# Tuning an antibody Fv against elongation factor 1-beta

The target is elongation factor 1-beta from Pyrobaculum calidifontis: MSAEVALVYRVLPESVEVDVEKLKEAIVNRLAPKYKVDKVEVEEIGFGIKALRFYIRMPESDEYSSDEVEEILRSVEGVGGFELEYFSRLSF

The starting Fv, with VH and VL each numbered sequentially: VH: QVQLVQSGAEVKKPGASVKVSCKAFGYTFTKSWIHWVRQAPGQGLEWVGWIKGRSGGTNYAQKFQGRVTMTRDTSISTAYMELSRLRSDDTAVYYCARSTDQGLELDIWGQGTMVTVSS VL: DIQMTQSPSSVSASVGDRVTIACRASESILIDLNWYQQRPGKAPQLLIYAASTLQSGVPSRFSGSGSGTDFTLTINSLQPEDFATYYCQQGLSVRLTFGGGTKLEIK

A model of the two together, with the target as the first chain:
């Protein structure tokens, strides 16, 4: 029986010119298969800007960390910023 | 045994800064987050912020944004909290406490550091 | 940020009593609710995490329940060492918030 934790990251594209659907796909592909993405929500902020909210699961194990998730996010072209919002033992 | 040991009490004047240390023993410092929580005399607990042991990433309560800086030195398993532009209502006991990557419960607490700000 | 409201702010009770302390969140925090005990002059200590899971070493007379926004801490058969202040804390948002505390006093 493997315990898991859920993380919610809010990601902003670096500019309105970033194709958010391609950004979403790039992030999911870089997280998988080590970090599972349960869903991605799109938040309309205004002024043509959309934020992406990633619901990510990882095992409760020393080999997994939110620091590594953040390194992956930082590595994806088109990411302007991100913030960890929620941390839970339950899936959202 | 797992414990967090904090630096000693501080007496400061308004406008000064204070830096409190928190040294971890008995566990892998880089696998935890260190939170800072303060408690004014006779009052409740107030979360100040956290720092991740591994990356040094931080998150501060809005009230302290711009006045607090949290750092760590992984080589000595020590976290620090610096609070600047002190005022009398910053008088409190400042605790460090840890959480892991398993959840945001604070399972180990330091003994607390009294910071008194008076003219 | 998620606000946590505790009630009552204080309660008087006798050894052997059953005491219930309430904690309400301003929005759903799922089960990510933790309870702490703070004895006078001491650091807080974790009692319960994830709403209902006892921390190692905590006596079984302590129990927690609830999910969503409404949570309770129950102490069955109150002991002299249980006279302390109790805090809830939400751990869903990474910006932690505590309830205002409930002081449990001897009657």
């Amino acid at each position: 029986m493997s315990a898991e934790v859920a993380l919610v990251y809010r990601v902003l594209p670096e500019s309105v010119e970033v194709d958010v659907e391609k950004l979403k796909e790039a992030i999911v592909n870089r997280l998988a298969p080590k970090y599972k993405v349960d869903k991605v929500e799109v938040e309309e902020i205004g002024f043509g800007i959309k934020a992406l909210r990633f619901y990510i699961r990882m095992p409760e194990s020393d080999e997994y960390s939110s620091d590594e998730v953040e390194e992956i996010l930082r590595s994806v072209e088109g990411v302007g910023g991100f913030e960890l919002e929620y941390f839970s033992r339950l899936s959202f | 045994q797992v414990q967090l040991v904090q630096s000693g009490a501080e007496v400061k004047k308004p406008g000064a800064s204070v830096k409190v240390s928190c040294k971890a023993f008995g566990y892998t410092f880089t696998k935890s987050w260190i939170h800072w929580v303060r408690q004014a005399p006779g009052q409740g607990l107030e979360w100040v912020g956290w720092i991740k042991g591994r990356s040094g990433g931080t998150n501060y309560a809005q009230k302290f944004q711009g006045r607090v800086t949290m750092t760590r030195d992984t080589s000595i398993s020590t976290a620090y909290m610096e609070l600047s532009r002190l005022r009398s209502d910053d008088t409190a006991v400042y605790y460090c406490a840890r959480s892991t990557d398993q959840g945001l419960e604070l399972d180990i607490w330091g003994q607390g550091t009294m910071v008194t700000v008076s003219s | 940020d998620i606000q946590m409201t505790q009630s009552p702010s204080s309660v008087s009770a006798s050894v052997g009593d059953r005491v219930t302390i309430a904690c309400r969140a301003s929005e759903s925090i799922l089960i990510d609710l933790n309870w702490y005990q703070q004895r006078p002059g001491k650091a807080p200590q974790l009692l319960i995490y994830a709403a209902s899971t006892l921390q190692s070493g905590v006596p079984s007379r302590f129990s927690g329940s609830g999910s969503g926004t409404d949570f309770t801490l129950t102490i069955n058969s109150l002991q002299p060492e249980d006279f302390a202040t109790y805090y809830c804390q939400q751990g869903l948002s990474v910006r932690l918030t505590f309830g205002g505390g409930t002081k449990l006093e001897i009657k």

All structures and binding changes here are computational predictions, not experimental observations.

## Step 1: VH G57R

In what direction, if any, does VH G57R move predicted binding? Upward. Glycine at this CDR-H2 position makes no steady contact, whereas arginine forms a salt bridge with target Glu70, rests against Phe82 and hydrogen-bonds to its backbone. These gains apparently outweigh the like charge of nearby target Arg74. This design becomes the template, the best so far, on which further mutations are made.

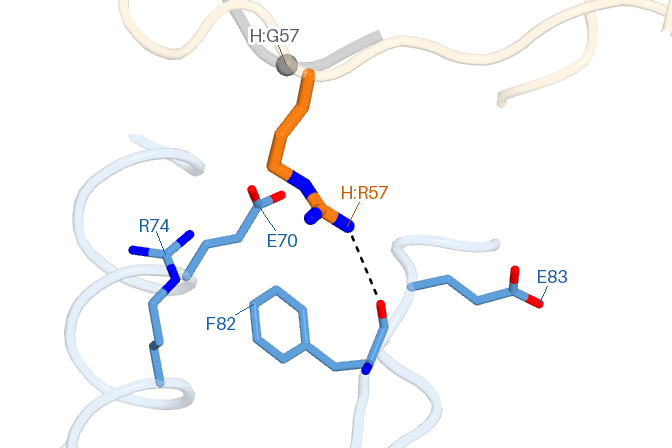
VH G57R beside target Glu70, Arg74 and Phe82, with the old residue gray, the new one orange and the target blue. Here and below, any dashes link polar atoms that lie close in one sampled model; the text counts only contacts that most of the models share.

## Step 2: VH G103W, VL V94N

Do VH G103W and VL V94N give better predicted affinity than the template has? No, far poorer. VH Gly103 grazes target Phe87 and Arg89, while VL Val94 lies against Leu84, Glu85 and Tyr86. The mutant cannot be placed reliably, so crowding by tryptophan and a lost hydrophobic contact are only possible explanations.

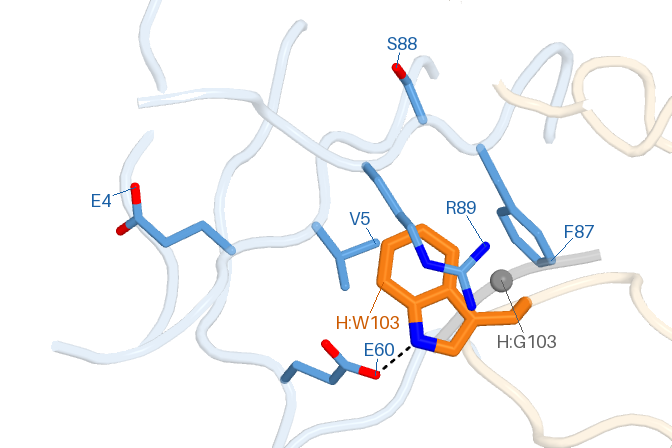
VH G103W with target Glu60, Phe87 and Arg89.

## Step 3: VH D101H and Q102H, VL L30D

Do VH D101H, VH Q102H and VL L30D leave predicted binding unchanged? Yes, essentially. In CDR-H3, position 101 trades target Met58, Ser65 and Ser66 for Glu60, Ser61 and Asp62. VH His102 preserves glutamine's contacts with target Glu60 and Arg89, and VL Asp30 meets Leu90. The exchange seems even, and the template stays.

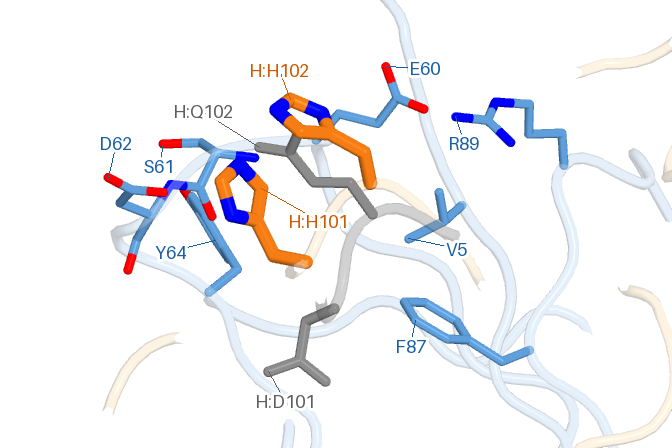
VH D101H and Q102H near target Glu60, Ser61 and Asp62.

## Step 4: VL S52N

What happens to modelled affinity when VL S52N is introduced? It holds steady. Neither side chain at this CDR-L2 position engages the target. VH Arg57 loses its hydrogen bond to target Phe82 at no evident cost, and the mutation is not kept.

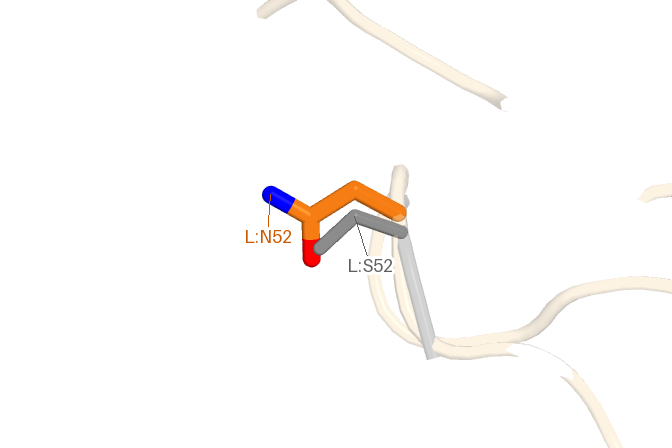
VL S52N, with no target residue close enough to draw.

## Step 5: VH K52H

Does VH K52H hurt or help predicted binding? It hurts. The CDR-H2 lysine forms salt bridges with both Asp67 and Glu70 on a target helix and hydrogen-bonds to Ser66. Histidine manages only a hydrogen bond to Asp67, probably because it is shorter and mostly uncharged.

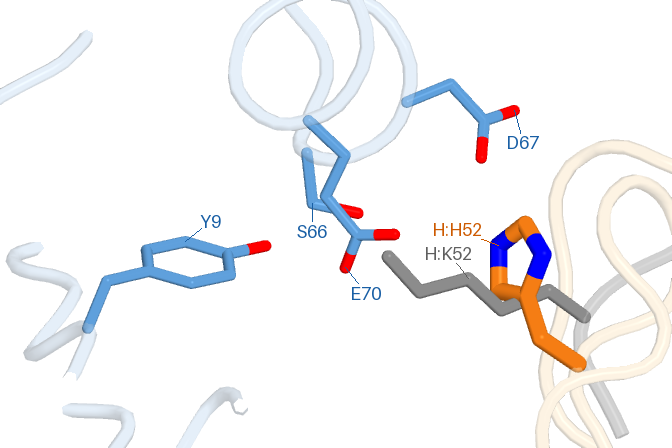
VH K52H with target Ser66, Asp67 and Glu70.

## Step 6: VL D32W

With VL D32W, is the binder expected to become less sticky? Yes, much less. The CDR-L1 tryptophan keeps a hydrogen bond to target Ser88 and adds packing, but loses aspartate's bond to the Arg89 backbone. VH Trp33 also leaves target Phe87, and VH Asp101 stops nestling against Met58 and Ser65, suggesting that the bulky ring disturbs the wider fit.

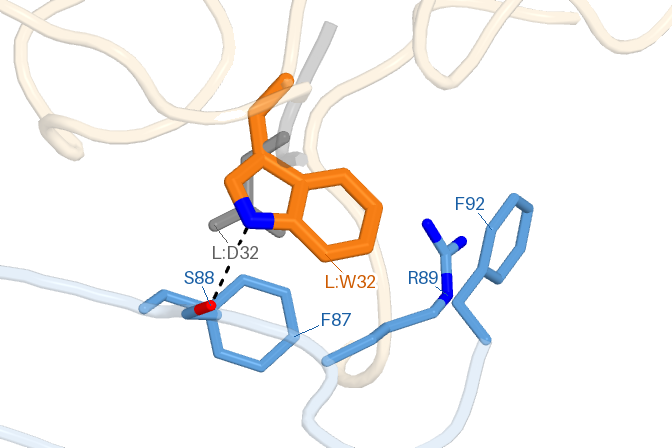
VL D32W beside target Ser88, Arg89 and Phe92.

## Step 7: VH D101Q and Q102H, VL L30D

Which way, if any, do VH D101Q, VH Q102H and VL L30D move computed binding? It stays put. VH Gln101 sheds a like-charge pairing with target Asp67 but also its hydrogen bonds to Ser66. VH His102 may compensate by bonding to the target backbone at Ser61 and Tyr64. VL Asp30 makes no lasting contact, and nothing carries forward.

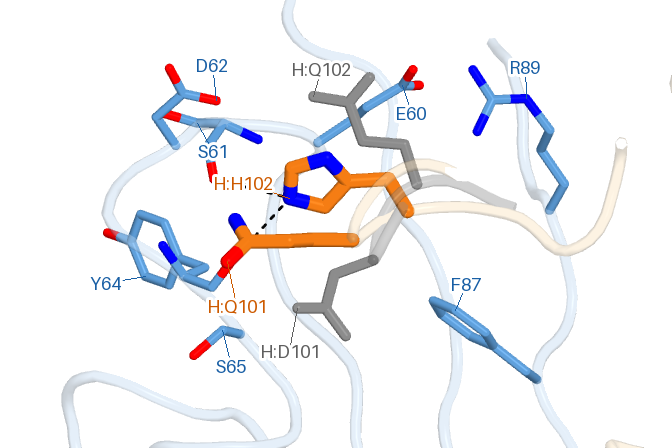
VH D101Q and Q102H among target Glu60, Ser61, Tyr64 and Ser65.

## Step 8: VH K31N and R54K

Do VH K31N and R54K improve on the template's predicted affinity? No, it is about equal. The new side chains only brush the target, giving up salt bridges to its Asp62 and Glu71, respectively. Those bridges look dispensable, though the template is retained.

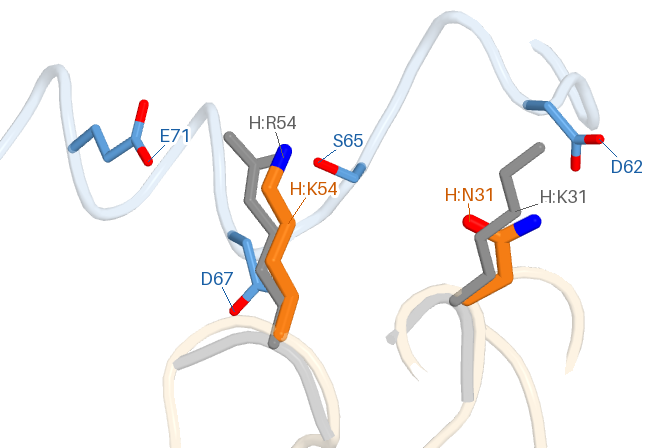
VH K31N and R54K with target Asp62, Asp67 and Glu71.

## Step 9: VL V94M

Does VL V94M leave modelled binding unchanged? No, it drops sharply. Methionine keeps the CDR-L3 valine's contacts along the target strand from Leu84 to Tyr86 and also reaches Phe87. However, VH Trp33 loses both Leu84 and Phe87, so the longer side chain may be displacing it from a shared hydrophobic patch.

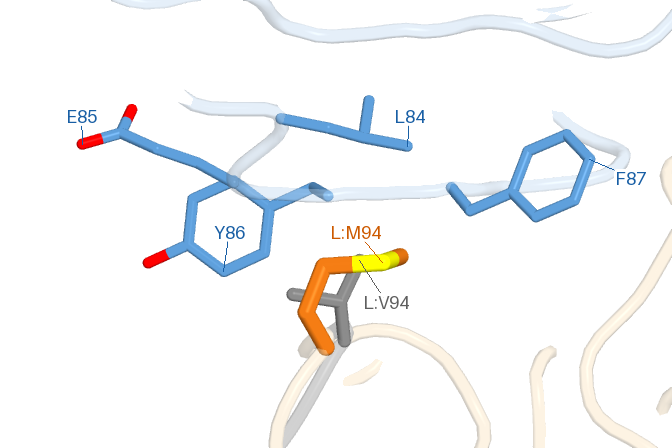
VL V94M against target Leu84, Glu85, Tyr86 and Phe87.

## Step 10: VH G53A, VL D32N

What happens to predicted affinity with VH G53A and VL D32N? It rises slightly. VH position 53 makes no steady contact either way, and VL Asn32 keeps aspartate's hydrogen bonds to target Ser88 and Arg89. Apart from VL Leu92 newly touching Ser88, the contacts offer little explanation. Both mutations join the template.

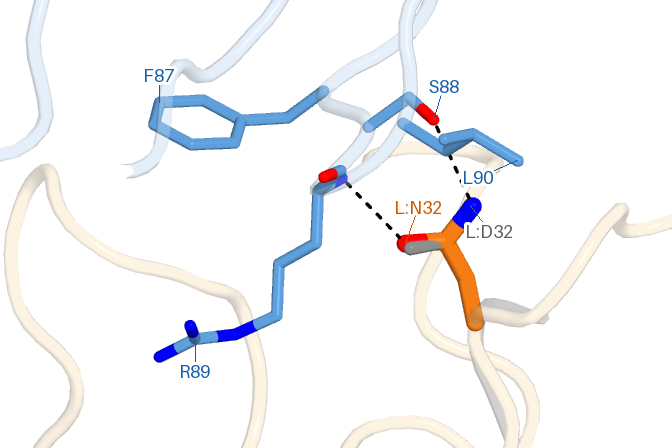
VL D32N beside target Ser88 and Arg89.

## Step 11: VH R57G and Q102Y, VL S93R

Do VH R57G, VH Q102Y and VL S93R hurt or help computed binding? They hurt. Removing VH Arg57 sacrifices target Glu70 and Phe82. VH Tyr102 gains contacts around target Ser61 but loses the backbone bond to Arg89, while VL Arg93 adds a hydrogen bond to Tyr86. Reversing step 1 plausibly contributes, though the effects cannot be separated.

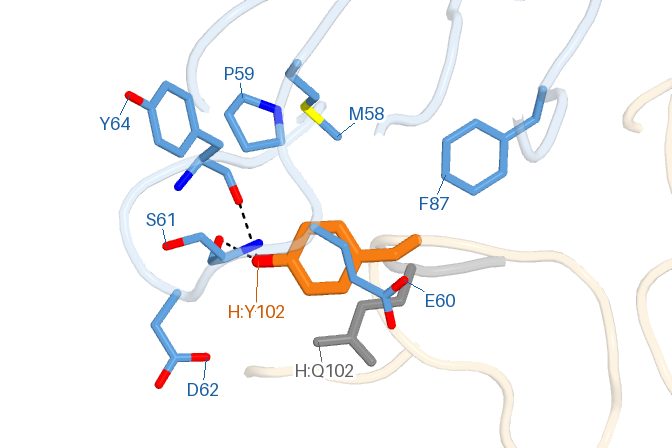
VH Q102Y with target Met58, Glu60, Ser61 and Tyr64.

## Step 12: VH K52R and D101Q, VL L92Y

With VH K52R, VH D101Q and VL L92Y, is the binder predicted to be less sticky? No, stickier. VH Arg52 keeps lysine's partners and adds a hydrogen bond to target Tyr9. VH Gln101 bonds to the target's Tyr64 backbone instead of Ser66 and removes a negative charge near Asp67. VL Tyr92 retains leucine's contacts from target Tyr86 to Ser88, though not Phe92. Extra bonding and reduced repulsion may both help, and all three mutations enter the template.

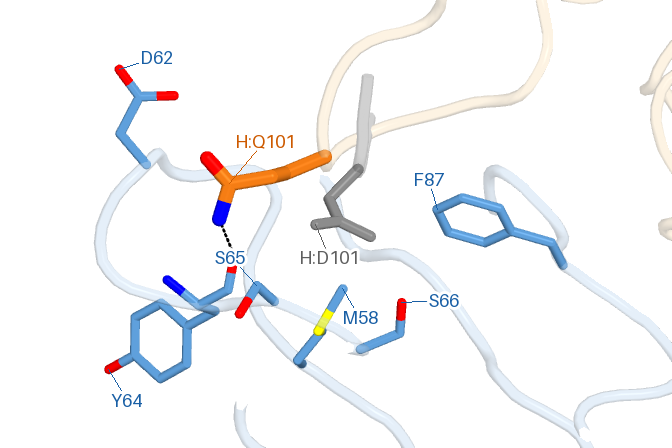
VH D101Q near target Tyr64, Ser65 and Ser66.

## Step 13: VH W33L, VL I31Q

In what direction, if any, do VH W33L and VL I31Q move modelled binding? Downward. The CDR-H1 tryptophan covers target Leu84 and Phe87, and the smaller leucine holds neither. VL position 31 swaps packing against target Arg89 for a bond to its backbone. Losing the aromatic ring seems the likelier cause, although it is not tested alone.

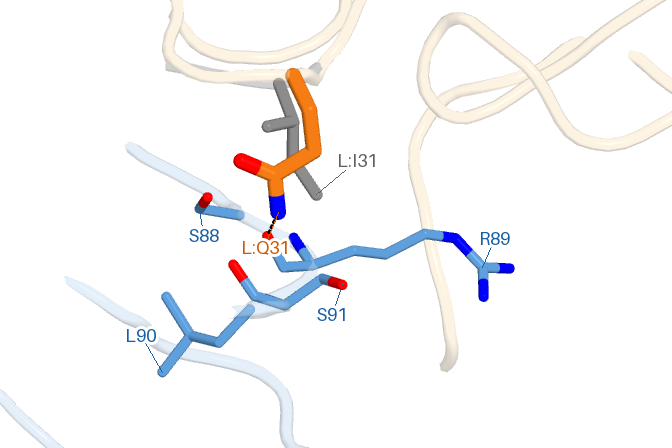
VL I31Q beside target Arg89 and Leu90.

## Step 14: VH T30Y and T100M, VL I31Y

Do VH T30Y, VH T100M and VL I31Y beat the template's predicted affinity? No, they roughly match it. Both VH positions remain at most marginal to the interface, and VL Tyr31 drops isoleucine's contact with target Arg89, which appears to matter little. None is adopted.

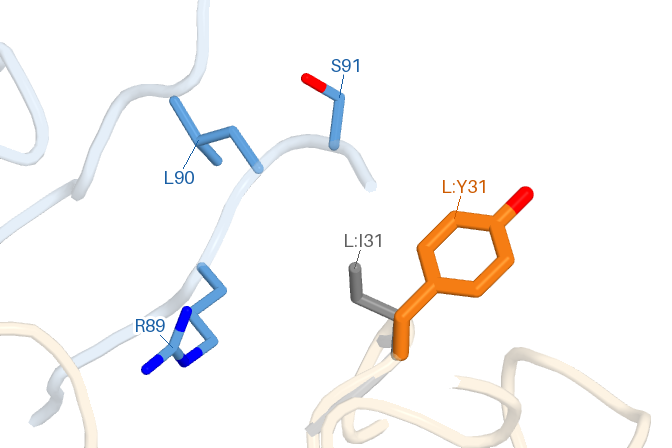
VL I31Y with target Arg89, Leu90 and Ser91.

## Step 15: VH R52K and Q102H, VL N32D

Do VH R52K, VH Q102H and VL N32D leave computed binding unchanged? Yes, about the same. VH Lys52 loses target Tyr9 but preserves the salt bridges, VH His102 exchanges Asp62 for Val5 and Tyr64, and VL Asp32 mirrors asparagine's contacts. Gains and losses seem to balance, so the template stands.

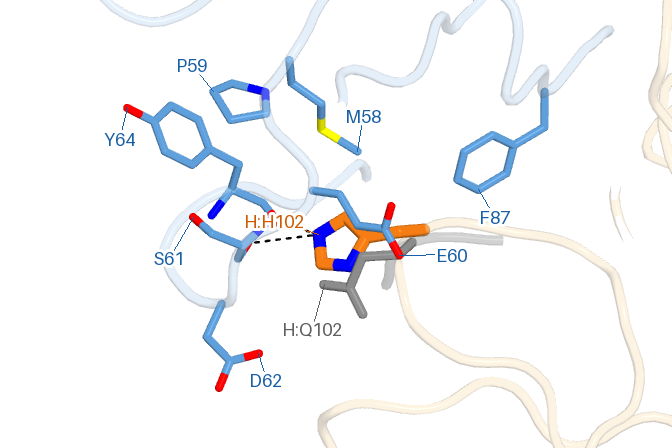
VH Q102H near target Glu60, Ser61, Asp62 and Tyr64.

## Step 16: VH R52K and Q102H, VL Y92L

What happens to expected affinity with VH R52K, VH Q102H and VL Y92L? It falls slightly. The VH mutations behave as in step 15, and VL Leu92 matches tyrosine's contacts. Elsewhere VH Arg57 lets go of target Phe82, which may contribute, but the contacts give no clear cause.

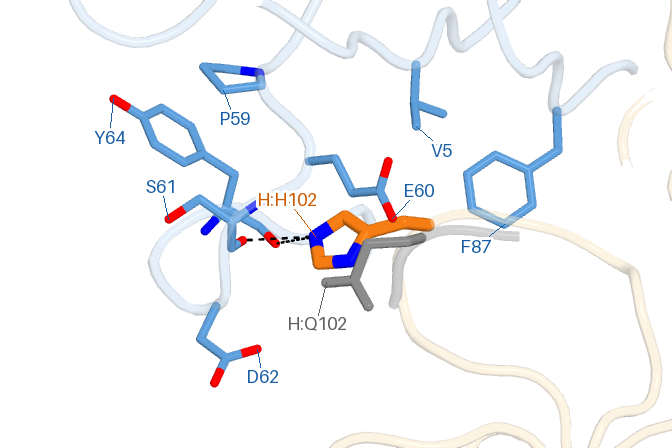
VH Q102H with target Val5, Glu60, Ser61 and Tyr64.

## Step 17: VH R52K and R57G, VL L30D

Do VH R52K, VH R57G and VL L30D hurt or help predicted binding? They hurt. VH Gly57 gives up target Glu70 and Phe82, and VH Lys52 now holds only Glu70, losing Tyr9, Ser66 and Asp67. VL Asp30 merely skims the surface. Changing both arginines probably loosens the grip on the acidic helix.

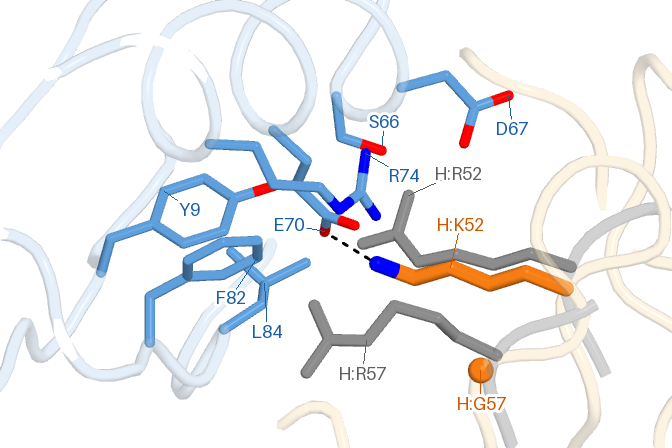
VH R52K and R57G with target Tyr9, Asp67, Glu70 and Phe82.

## Step 18: VH R57G, S99T and E105D

With VH R57G, S99T and E105D, does the modelled binder become less sticky? No, about equally sticky. Position 57 again loses target Glu70 and Phe82, position 99 stays out of contact, and VH Asp105 keeps glutamate's salt bridge to Arg89. New contacts, including VH Lys31 with target Asp62, might compensate. VH Arg57 is evidently not essential in every setting, but it stays in the template.

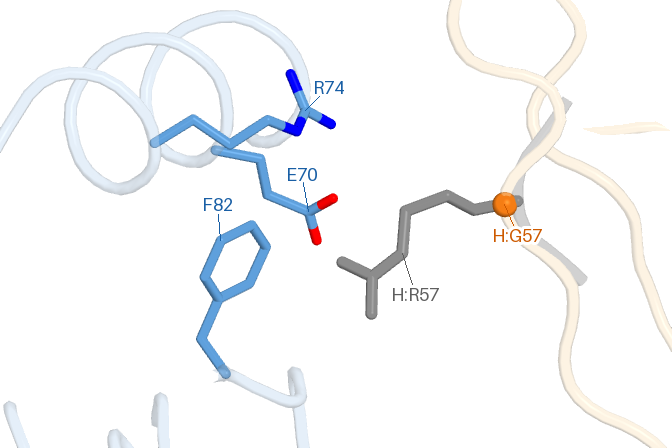
VH R57G beside target Glu70, Arg74 and Phe82.

## Step 19: VL N32E

Which way, if any, does VL N32E move predicted binding? Neither way. Glutamate keeps asparagine's hydrogen bonds and adds a salt bridge to target Arg89. Meanwhile VH Leu104 loses target Phe87 and VL Val94 loses Tyr86, perhaps cancelling the gain. The template is unchanged.

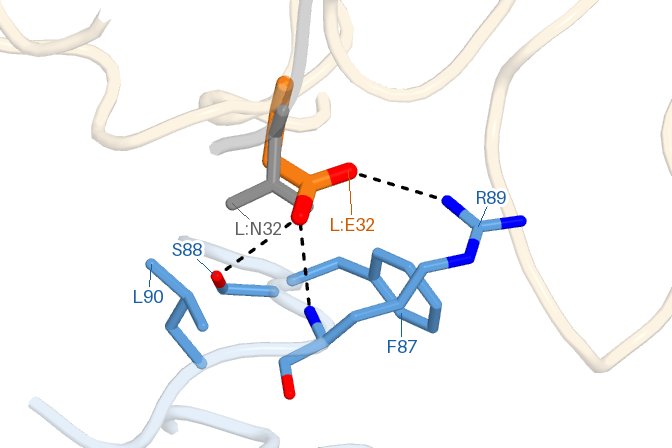
VL N32E with target Phe87, Ser88 and Arg89.

## What this target wants

The best design is the template from step 12, with far better predicted binding than the start. It carries VH K52R, G53A, G57R and D101Q, plus VL D32N and L92Y.

Its sequence: VH: QVQLVQSGAEVKKPGASVKVSCKAFGYTFTKSWIHWVRQAPGQGLEWVGWIRARSGRTNYAQKFQGRVTMTRDTSISTAYMELSRLRSDDTAVYYCARSTQQGLELDIWGQGTMVTVSS VL: DIQMTQSPSSVSASVGDRVTIACRASESILINLNWYQQRPGKAPQLLIYAASTLQSGVPSRFSGSGSGTDFTLTINSLQPEDFATYYCQQGYSVRLTFGGGTKLEIK

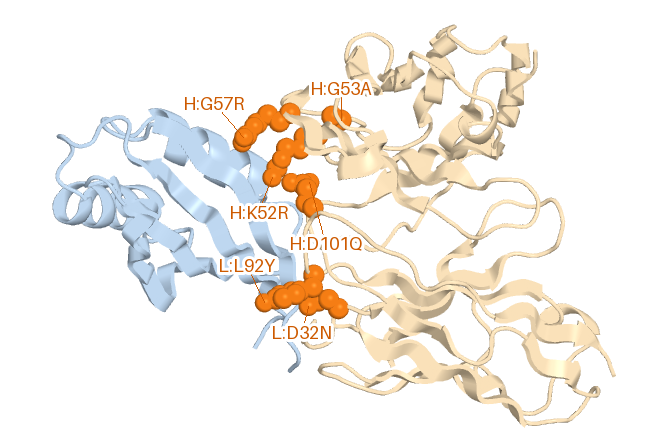
The final complex, with the target pale blue, the binder pale orange and the mutated side chains as orange spheres.

The predictions favor long, positive side chains facing the target helix at Asp67 and Glu70. That means arginine or lysine rather than histidine at VH 52, and preferably arginine at VH 57. Nearby, VH 101 and 102 accept several polar residues.

Along the target strand from Leu84 to Arg89, they favor a close fit: a broad tryptophan at VH 33, a compact valine at VL 94, and backbone hydrogen bonds from VL 92 and 94. Asparagine, aspartate or glutamate at VL 32 suits target Ser88 and Arg89, and either acidic residue at VH 105 pairs with Arg89.

The main thing to avoid is extra bulk at VL 32 or 94, and possibly at VH 103. At both VL positions, a large hydrophobic side chain gains local contacts while VH Trp33 loses packing, and predicted binding falls steeply.